User: What chemical problem does this site pose for an antibody? The target is a MoaD/ThiS family protein from Tissierellia, and I have these sequences.

Target: MIIKISKVFLYNSDLKGVIELEIKDNTTVNDVIKLLSLDNTDYAMFFINDKIAGKSDMLKNEDTLTILPICDGG

Starting Fv: VH: EVQLVESGGGLVKPGGSLKLSCAASGFDFDYFKMSWVRQSPEKRLEWVATIGQSGRKKYYPDSVKGRFTISRDNAKNTLYLQMSSLRSDDTAIYYCTRNHIGSNRFKYWGQGTILTVSS VL: DIVVTQSPKFMSTSAGDRVSITCKARQDIDDDLNWYQQKPGQSPKLLIYRASNRYTGVPDRFTGSGSGTDFTLTISSVQSEDVADYFCQQDYTKLVTFGAGTKLELK

Predicted complex (target, then binder):
């Protein structure tokens, strides 16, 4: 799968903003967050193939996960 | 603690075959790409194989392509390297490595196992 | 294959000196260059990733710099424990390549 991560969540991270990862069956968005050690995702929006998603949603190896900051005006 | 322990090295004649193993512990093995890197007697490092998390995707340099096969058993947390048609220039220390997540750099290395190919 | 050319092959220096090791890629590899240290009788250890980022526990005297094709590892004040072989490595592609190595010795 492809993971696209806003630079906001990569502060002091050794990750690039676009990475490729293989996942096992029943992997969730939250499992990927933990695997990548992303600590500041309380203010994140998640998209699976350009559709809004939550942390408990399941991923497939053909999916693209996009992680963006919440843009609520403040 | 991440640990990688190689085994199966030895002395082999040219044209021979040998299978290396690497026992992995201290991490969720099936979330990481794994690789083999060898070091010649002249201390040169050469990457020789990478395998994807599921074991389906495999990558080799031209120097070993067609002679070496990387594989993994995720149920046993074990990485393998099957080597055939061995040549004297395959003589090296073979390291098991874990690719860092999302990259092809090698954060964790085993102690290595020695392959000697000699007449 | 992306050839990376490392120099010098050997370096003999005094404790406290500043030293630099260079790595040149045949093509633009962005910042996808890593540096490894290998002390005698040990496996290689990651020092610097993505050109300039020190791995955890690496002393501040180790500095990586460069991007594109030209990269440098600098040791600002060489210590006795820095006696080792040093290797650059590109991971811009899946076909990983290493430099030939630099042996650092103290006089």

Advisor: The site mixes charges with hydrophobic side chains, so a binder must cover the latter without leaving buried charges unpaired. Target Asp14, Lys16, Glu22 and Lys24 lie in loops, near Leu21 on a strand and Leu35 and Leu36 in a helix. H: and L: mark the antibody's heavy and light chains, each numbered sequentially; unprefixed residues are the target's. All structures and binding outcomes here are computed, not measured. Each mutant is made from, and compared with, the running best.

User: Give me a call on H:Ser54Tyr + H:Gly102Ala: keep, cut, or indifferent?

Advisor: Keep; predicted binding improves. H:Ser54 hydrogen-bonded to Glu22; the tyrosine bonds to it through its backbone and lies against Glu22, Ile23 and Lys24. H:Ala102 rests on Ile19, which glycine only grazed. The added packing may outweigh the salt bridges to Lys24 that H:Asp28 and H:Asp30 lose. Both replacements enter the running best.

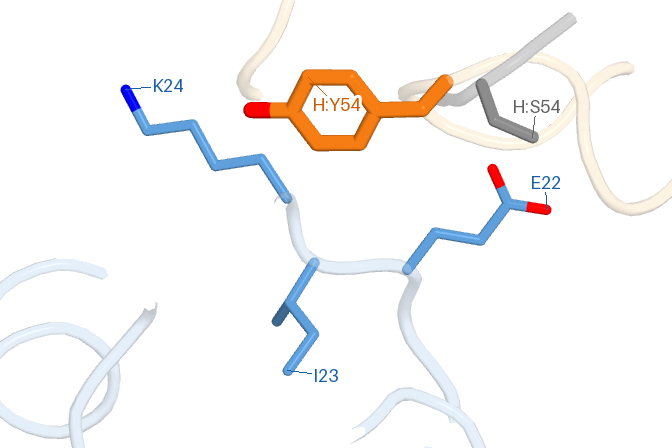
H:Ser54Tyr beside Glu22, Ile23 and Lys24, with the old side chain gray, the new one orange and target residues blue. These views use one predicted model apiece and draw its polar contacts as dashes; the text goes by what most predictions agree on, which may be fewer bonds.

User: Could L:Asp32Gly weaken the interaction with the target?

Advisor: Yes, it likely weakens it greatly. This CDR-L1 aspartate sits against Lys16 in a salt bridge. Glycine offers neither charge nor side chain, and the complex cannot be modelled reliably, suggesting that the pair anchors the light chain.

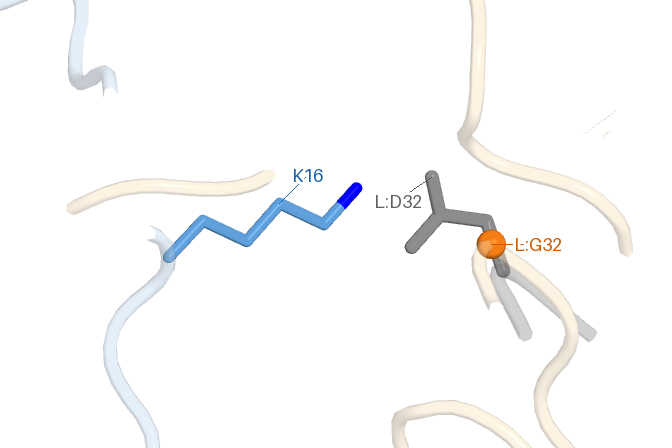
L:Asp32Gly beside Lys16.

User: Predict the consequence of H:His100Lys for target engagement.

Advisor: Probably weaker engagement. In CDR-H3, histidine hydrogen-bonds to Asp14 and packs against it. Lysine forms a salt bridge instead, but that packing goes, along with some CDR-H2 contacts to Glu22 and Asn61. Fit may matter more than another positive charge, since H:Arg105 already pairs with Asp14.

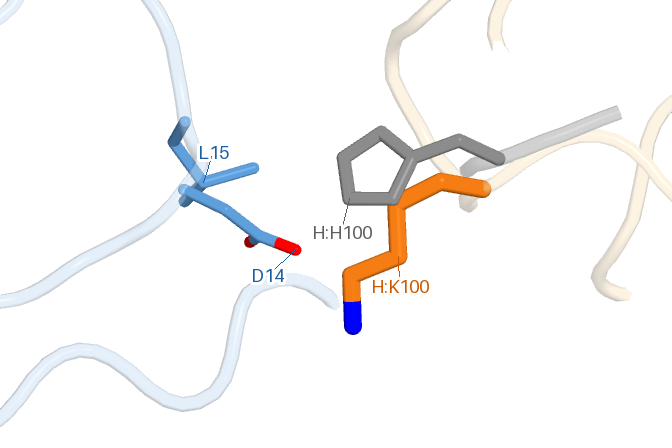
H:His100Lys with Asp14 and Leu15.

User: Keep, cut, or indifferent on H:Arg56Lys + L:Asp32Glu?

Advisor: Cut; modelled binding worsens. H:Lys56 still contacts Glu22 but loses the arginine's reach to Asn61 and the Ile23 backbone. L:Glu32 preserves the bridge to Lys16, while L:Asp31 and L:Arg50 lose their contacts there. Conserving charge seems insufficient, though either replacement could be responsible.

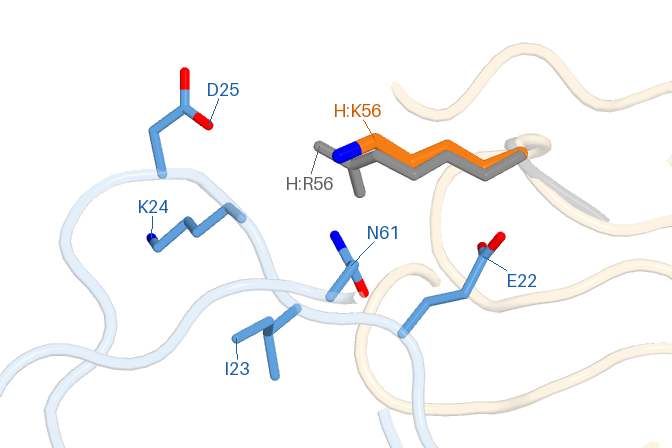
H:Arg56Lys near Glu22, Ile23 and Asn61.

User: Could H:Arg56Asn + H:Tyr59Lys + H:His100Lys weaken the interaction?

Advisor: Yes, the predicted loss is large. No dependable binding arrangement emerges, so new contacts are unknown. The mutant shortens the arginine that reaches Ile23 and Asn61, replaces a tyrosine that only brushes Glu20, and repeats a lysine already unfavorable alone.

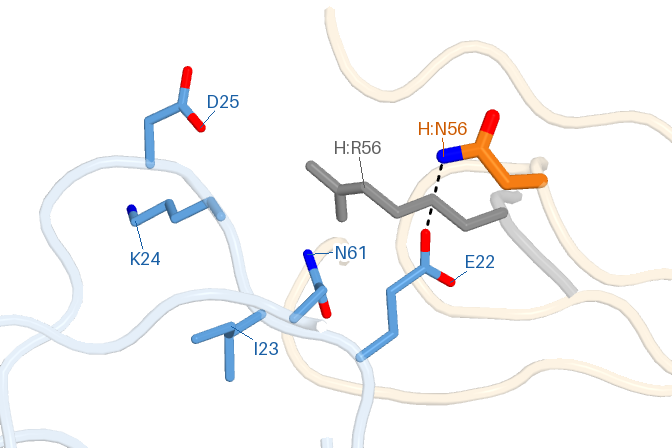
H:Arg56Asn near Glu22, Ile23 and Asn61.

User: Predict what H:Gln53Tyr + H:Arg105Leu does to engagement.

Advisor: Probably much weaker engagement. H:Gln53 hydrogen-bonds with Glu22, and H:Arg105 supplies the countercharge to Asp14, which leucine cannot. The antibody's placement becomes uncertain, perhaps because both ends of the site are disturbed together.

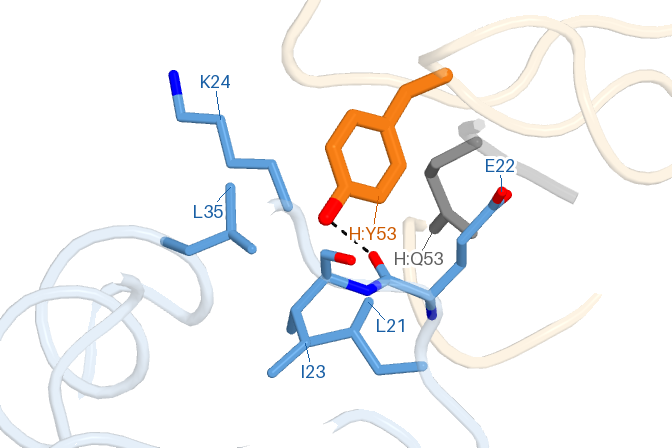
H:Gln53Tyr with Leu21, Glu22 and Ile23.

User: Your call on H:Tyr31Met + H:Tyr54Trp + H:Arg105Asp + L:Asp31Thr?

Advisor: Cut; predicted binding worsens sharply. The tyrosines covering Leu35 and the Glu22–Lys24 stretch change, L:Asp31's charge beside Lys16 disappears, and an acid replaces Asp14's partner. Repulsion is plausible, but without a trustworthy model of the complex the cause stays open.

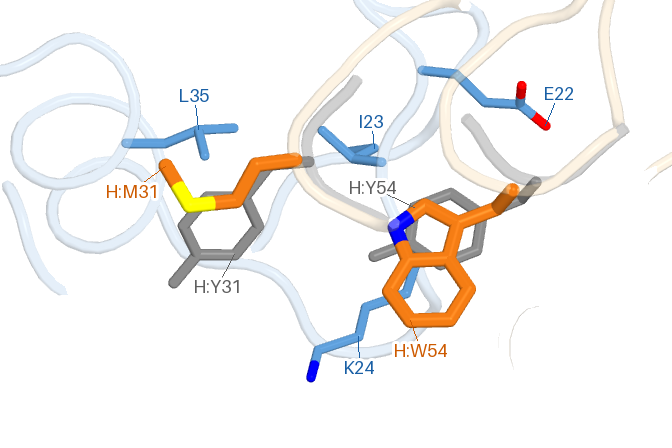
H:Tyr54Trp + H:Tyr31Met with Glu22, Ile23, Lys24 and Leu35.

User: Could H:Tyr31Ala + H:Tyr54Glu weaken the interaction?

Advisor: Yes, it likely does, though the modelled orientation is unreliable. Alanine removes the ring resting on Leu35, and glutamate puts an acid where a ring lay against Glu22. Lost packing and like charges could both contribute.

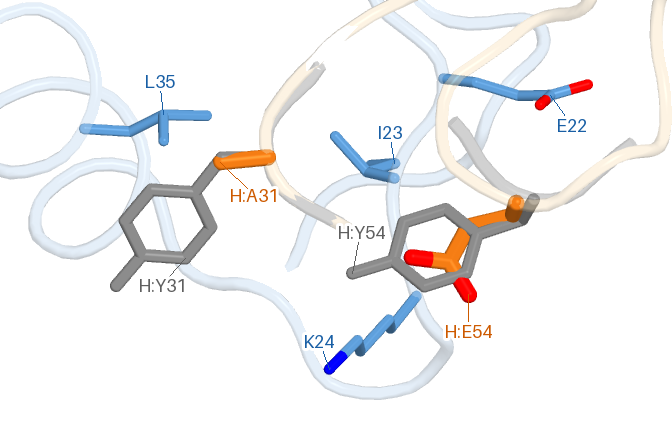
H:Tyr54Glu + H:Tyr31Ala with Glu22, Ile23, Lys24 and Leu35.

User: Predict the consequence of H:Asp30Phe.

Advisor: Probably stronger engagement. This CDR-H1 aspartate has no lasting contact in the running best, whereas phenylalanine lies across Glu22, Ile23 and Lys24. H:Tyr54 cedes some packing but hydrogen-bonds to the Ile23 backbone, and H:Asp28 and H:Tyr31 regain Lys24. The ring presumably suits isoleucine and the hydrocarbon stems of its charged neighbors. It joins the running best.

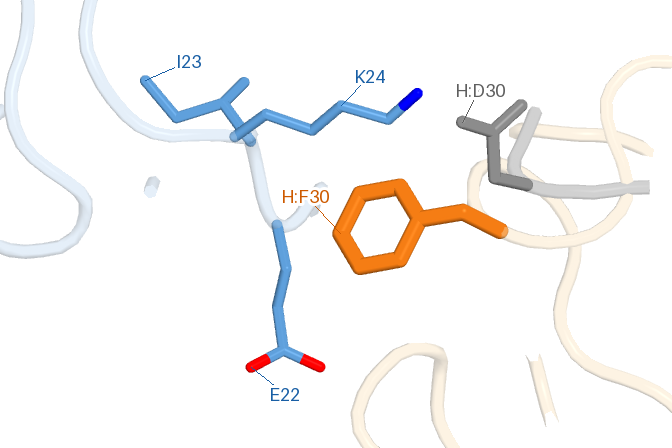
H:Asp30Phe with Glu22, Ile23 and Lys24.

User: Give me a call on H:Ile101Leu.

Advisor: Cut; computed binding worsens. At this CDR-H3 position, isoleucine nestles among Leu21, Leu35 and Leu36, while leucine settles on Leu15 instead. The light chain also loses bonds to Lys16 and the Leu15 backbone, although L:Tyr55 gains one to Asp14. These side chains are isomers, so branching probably decides the fit.

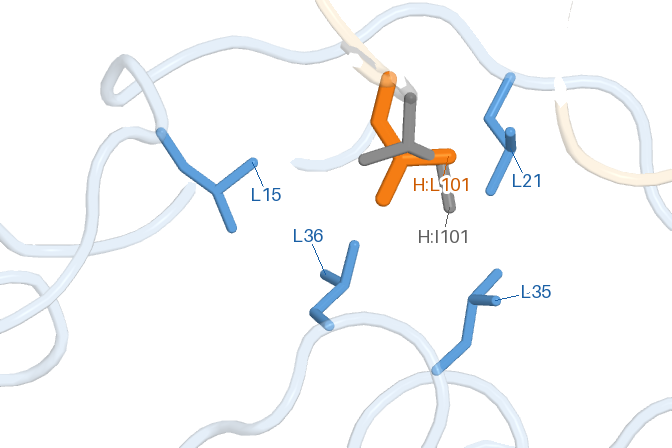
H:Ile101Leu among Leu15, Leu21, Leu35 and Leu36.

User: Could H:Tyr31Trp + H:Gly52Arg + L:Tyr49Ser weaken the interaction?

Advisor: Unlikely; it should strengthen it. H:Trp31 keeps the tyrosine's contacts with Lys24 and Leu35 and extends to Ile23 and Thr27. H:Arg52 forms salt bridges with Glu20 and Glu22, where glycine hardly made contact. In the framework, L:Ser49 hydrogen-bonds to Asp14 instead of packing on it. L:Asp31 loses its bridge to Lys16. Broader coverage and charge pairing may share the credit, and all three replacements carry forward.

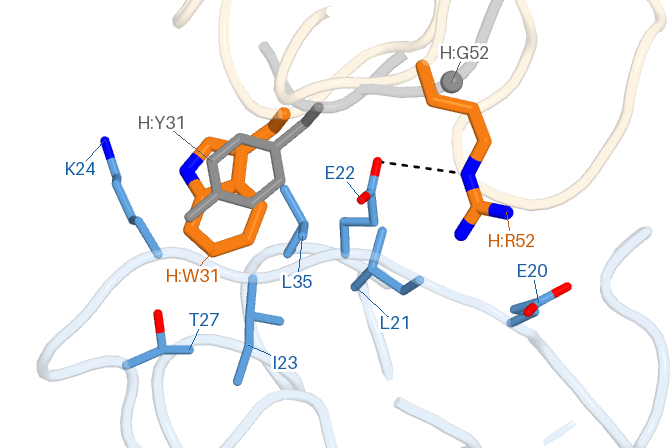
H:Tyr31Trp + H:Gly52Arg with Glu20, Glu22, Ile23, Lys24, Thr27 and Leu35.

User: Predict the effect of H:His100Asn + H:Arg105Met on engagement.

Advisor: Probably weaker engagement. Asparagine preserves histidine's hydrogen bond to Asp14, but methionine merely leans on that residue, losing arginine's salt bridge and backbone bond. H:Lys107 picks up a bridge to Asp14, apparently without compensating. Losing the arginine is the likelier cause, though it is not isolated.

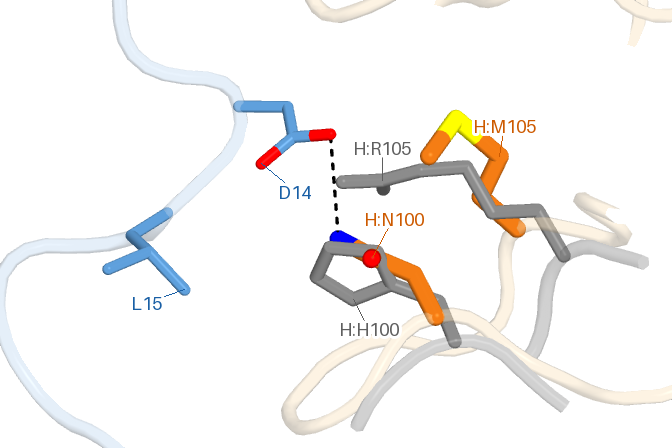
H:His100Asn + H:Arg105Met with Asp14 and Leu15.

User: Keep, cut, or indifferent on H:Phe30Met + H:Tyr54Ser + H:Arg56Gln?

Advisor: Cut; predicted binding worsens. H:Met30 touches Lys24 but no longer Ile23. H:Ser54 hydrogen-bonds to Glu22, giving up the tyrosine's packing and its bond to the Ile23 backbone. H:Gln56, like the arginine by now, makes no persistent contact. Uncovering Ile23 may be the cost.

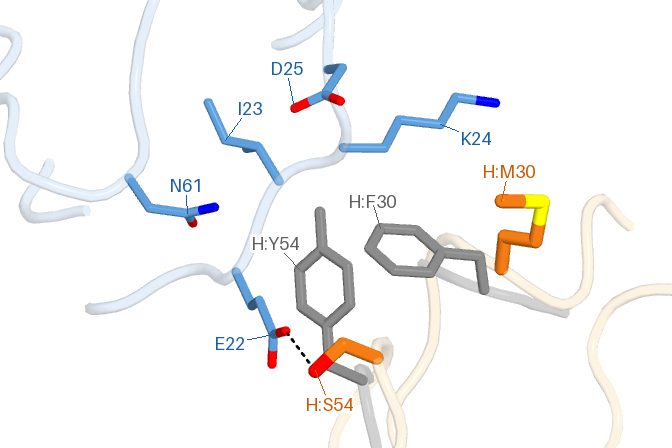
H:Tyr54Ser + H:Phe30Met with Glu22, Ile23 and Lys24.

User: Could H:Phe30Tyr + H:Tyr54His + H:Arg56Lys + L:Ser49Phe weaken the interaction?

Advisor: Yes, it likely weakens it severely. H:Tyr30 retains Lys24 and H:His54 retains Glu22, but both lose Ile23, so not just any ring appears to serve. H:Lys56 stays unengaged. L:Phe49 packs against Asp14 in place of serine's hydrogen bond, and L:Arg50, L:Asn53 and L:Tyr55 lose contacts there, possibly through crowding.

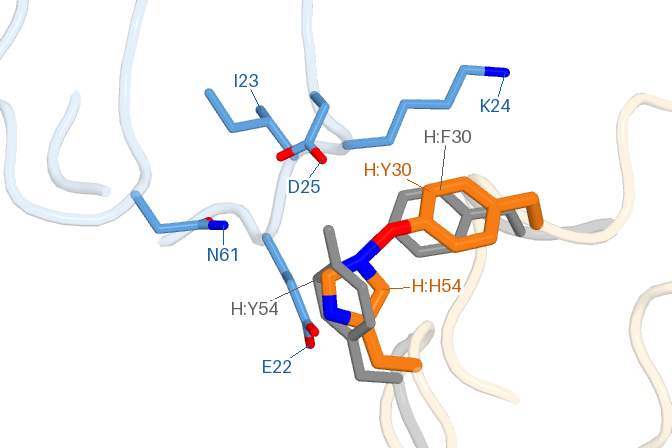
H:Tyr54His + H:Phe30Tyr with Glu22, Ile23 and Lys24.

User: Predict the consequence of H:His100Asn + H:Ala102Gly + L:Tyr92Asp + L:Val96Ala.

Advisor: Probably stronger engagement. H:Asn100 keeps the hydrogen bond to Asp14, while H:Gly102 gives up most contact with Ile19. In CDR-L3, the previously unengaged position 92 now skims Lys16 with an acid, and position 96 stays off the target. L:Tyr55 gains packing on Asp14, but L:Ser49 and L:Asn53 lose hold of it, and H:Ile101 leaves Leu21. These contacts do not clearly explain the gain. All four replacements enter the running best.

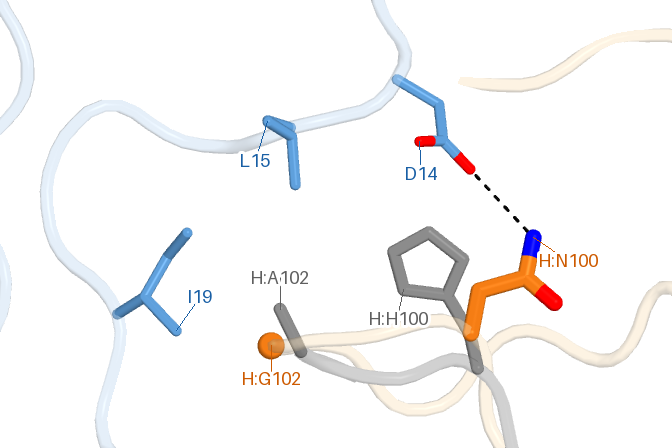
H:His100Asn + H:Ala102Gly with Asp14, Leu15 and Ile19.

User: Give me a call on L:Arg50Tyr + L:Asp91Ala.

Advisor: Cut; modelled binding worsens greatly. In CDR-L2, arginine bonds to the Ser13 and Leu15 backbones and lies against Asp14. Tyrosine packs and hydrogen-bonds along Asp14, Leu15 and Lys16, yet H:Arg105 loses its salt bridge to Asp14 and L:Tyr55 its hydrogen bond. Position L:91 has no stable target contact either way. Wider contact apparently cannot make up for leaving Asp14 poorly paired.

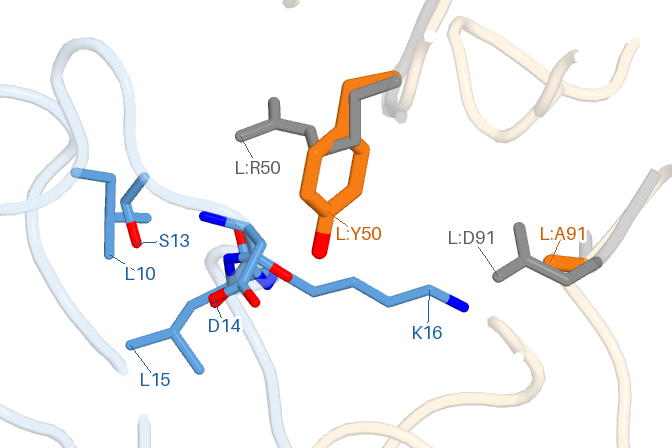
L:Arg50Tyr + L:Asp91Ala with Ser13, Asp14, Leu15 and Lys16.

User: Which design comes out best overall?

Advisor: The one carrying H:Asp30Phe + H:Tyr31Trp + H:Gly52Arg + H:Ser54Tyr + H:His100Asn + L:Tyr49Ser + L:Tyr92Asp + L:Val96Ala, with H:Gly102 restored. It is predicted to bind far better than the start, and its interface is modelled with confidence.

Best design: VH: EVQLVESGGGLVKPGGSLKLSCAASGFDFFWFKMSWVRQSPEKRLEWVATIRQYGRKKYYPDSVKGRFTISRDNAKNTLYLQMSSLRSDDTAIYYCTRNNIGSNRFKYWGQGTILTVSS VL: DIVVTQSPKFMSTSAGDRVSITCKARQDIDDDLNWYQQKPGQSPKLLISRASNRYTGVPDRFTGSGSGTDFTLTISSVQSEDVADYFCQQDDTKLATFGAGTKLELK

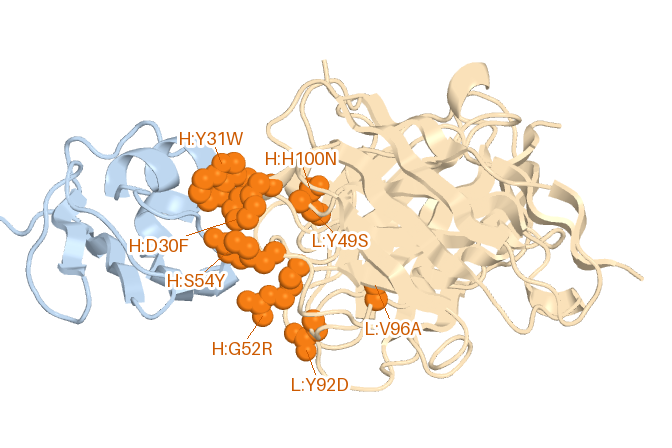
The whole final complex, with the target pale blue, the binder pale orange and side chains differing from the start as orange spheres.

User: What does this target want from a binder?

Advisor: The predictions favor hydrophobic cover flanked by matched charges. H:Phe30, H:Trp31 and H:Tyr54 lay rings over the Glu22–Lys24 stretch, with the tryptophan reaching Leu35, and beta-branched H:Ile101 fits against Leu15, Leu35 and Leu36. H:Arg52 pairs with Glu20 and Glu22, and L:Asp32 with Lys16. Asp14 is best served by a positive charge at H:Arg105, neutral hydrogen-bond donors at H:Asn100 and L:Tyr55, and L:Arg50 gripping the neighboring backbone.

They disfavor glycine at L:32, lysine at H:100 and leucine at H:101, each tried alone. Evidence from combined replacements, which is less certain, also argues against removing H:Arg105 or L:Arg50, uncovering Ile23, or placing acids against Asp14 or Glu22.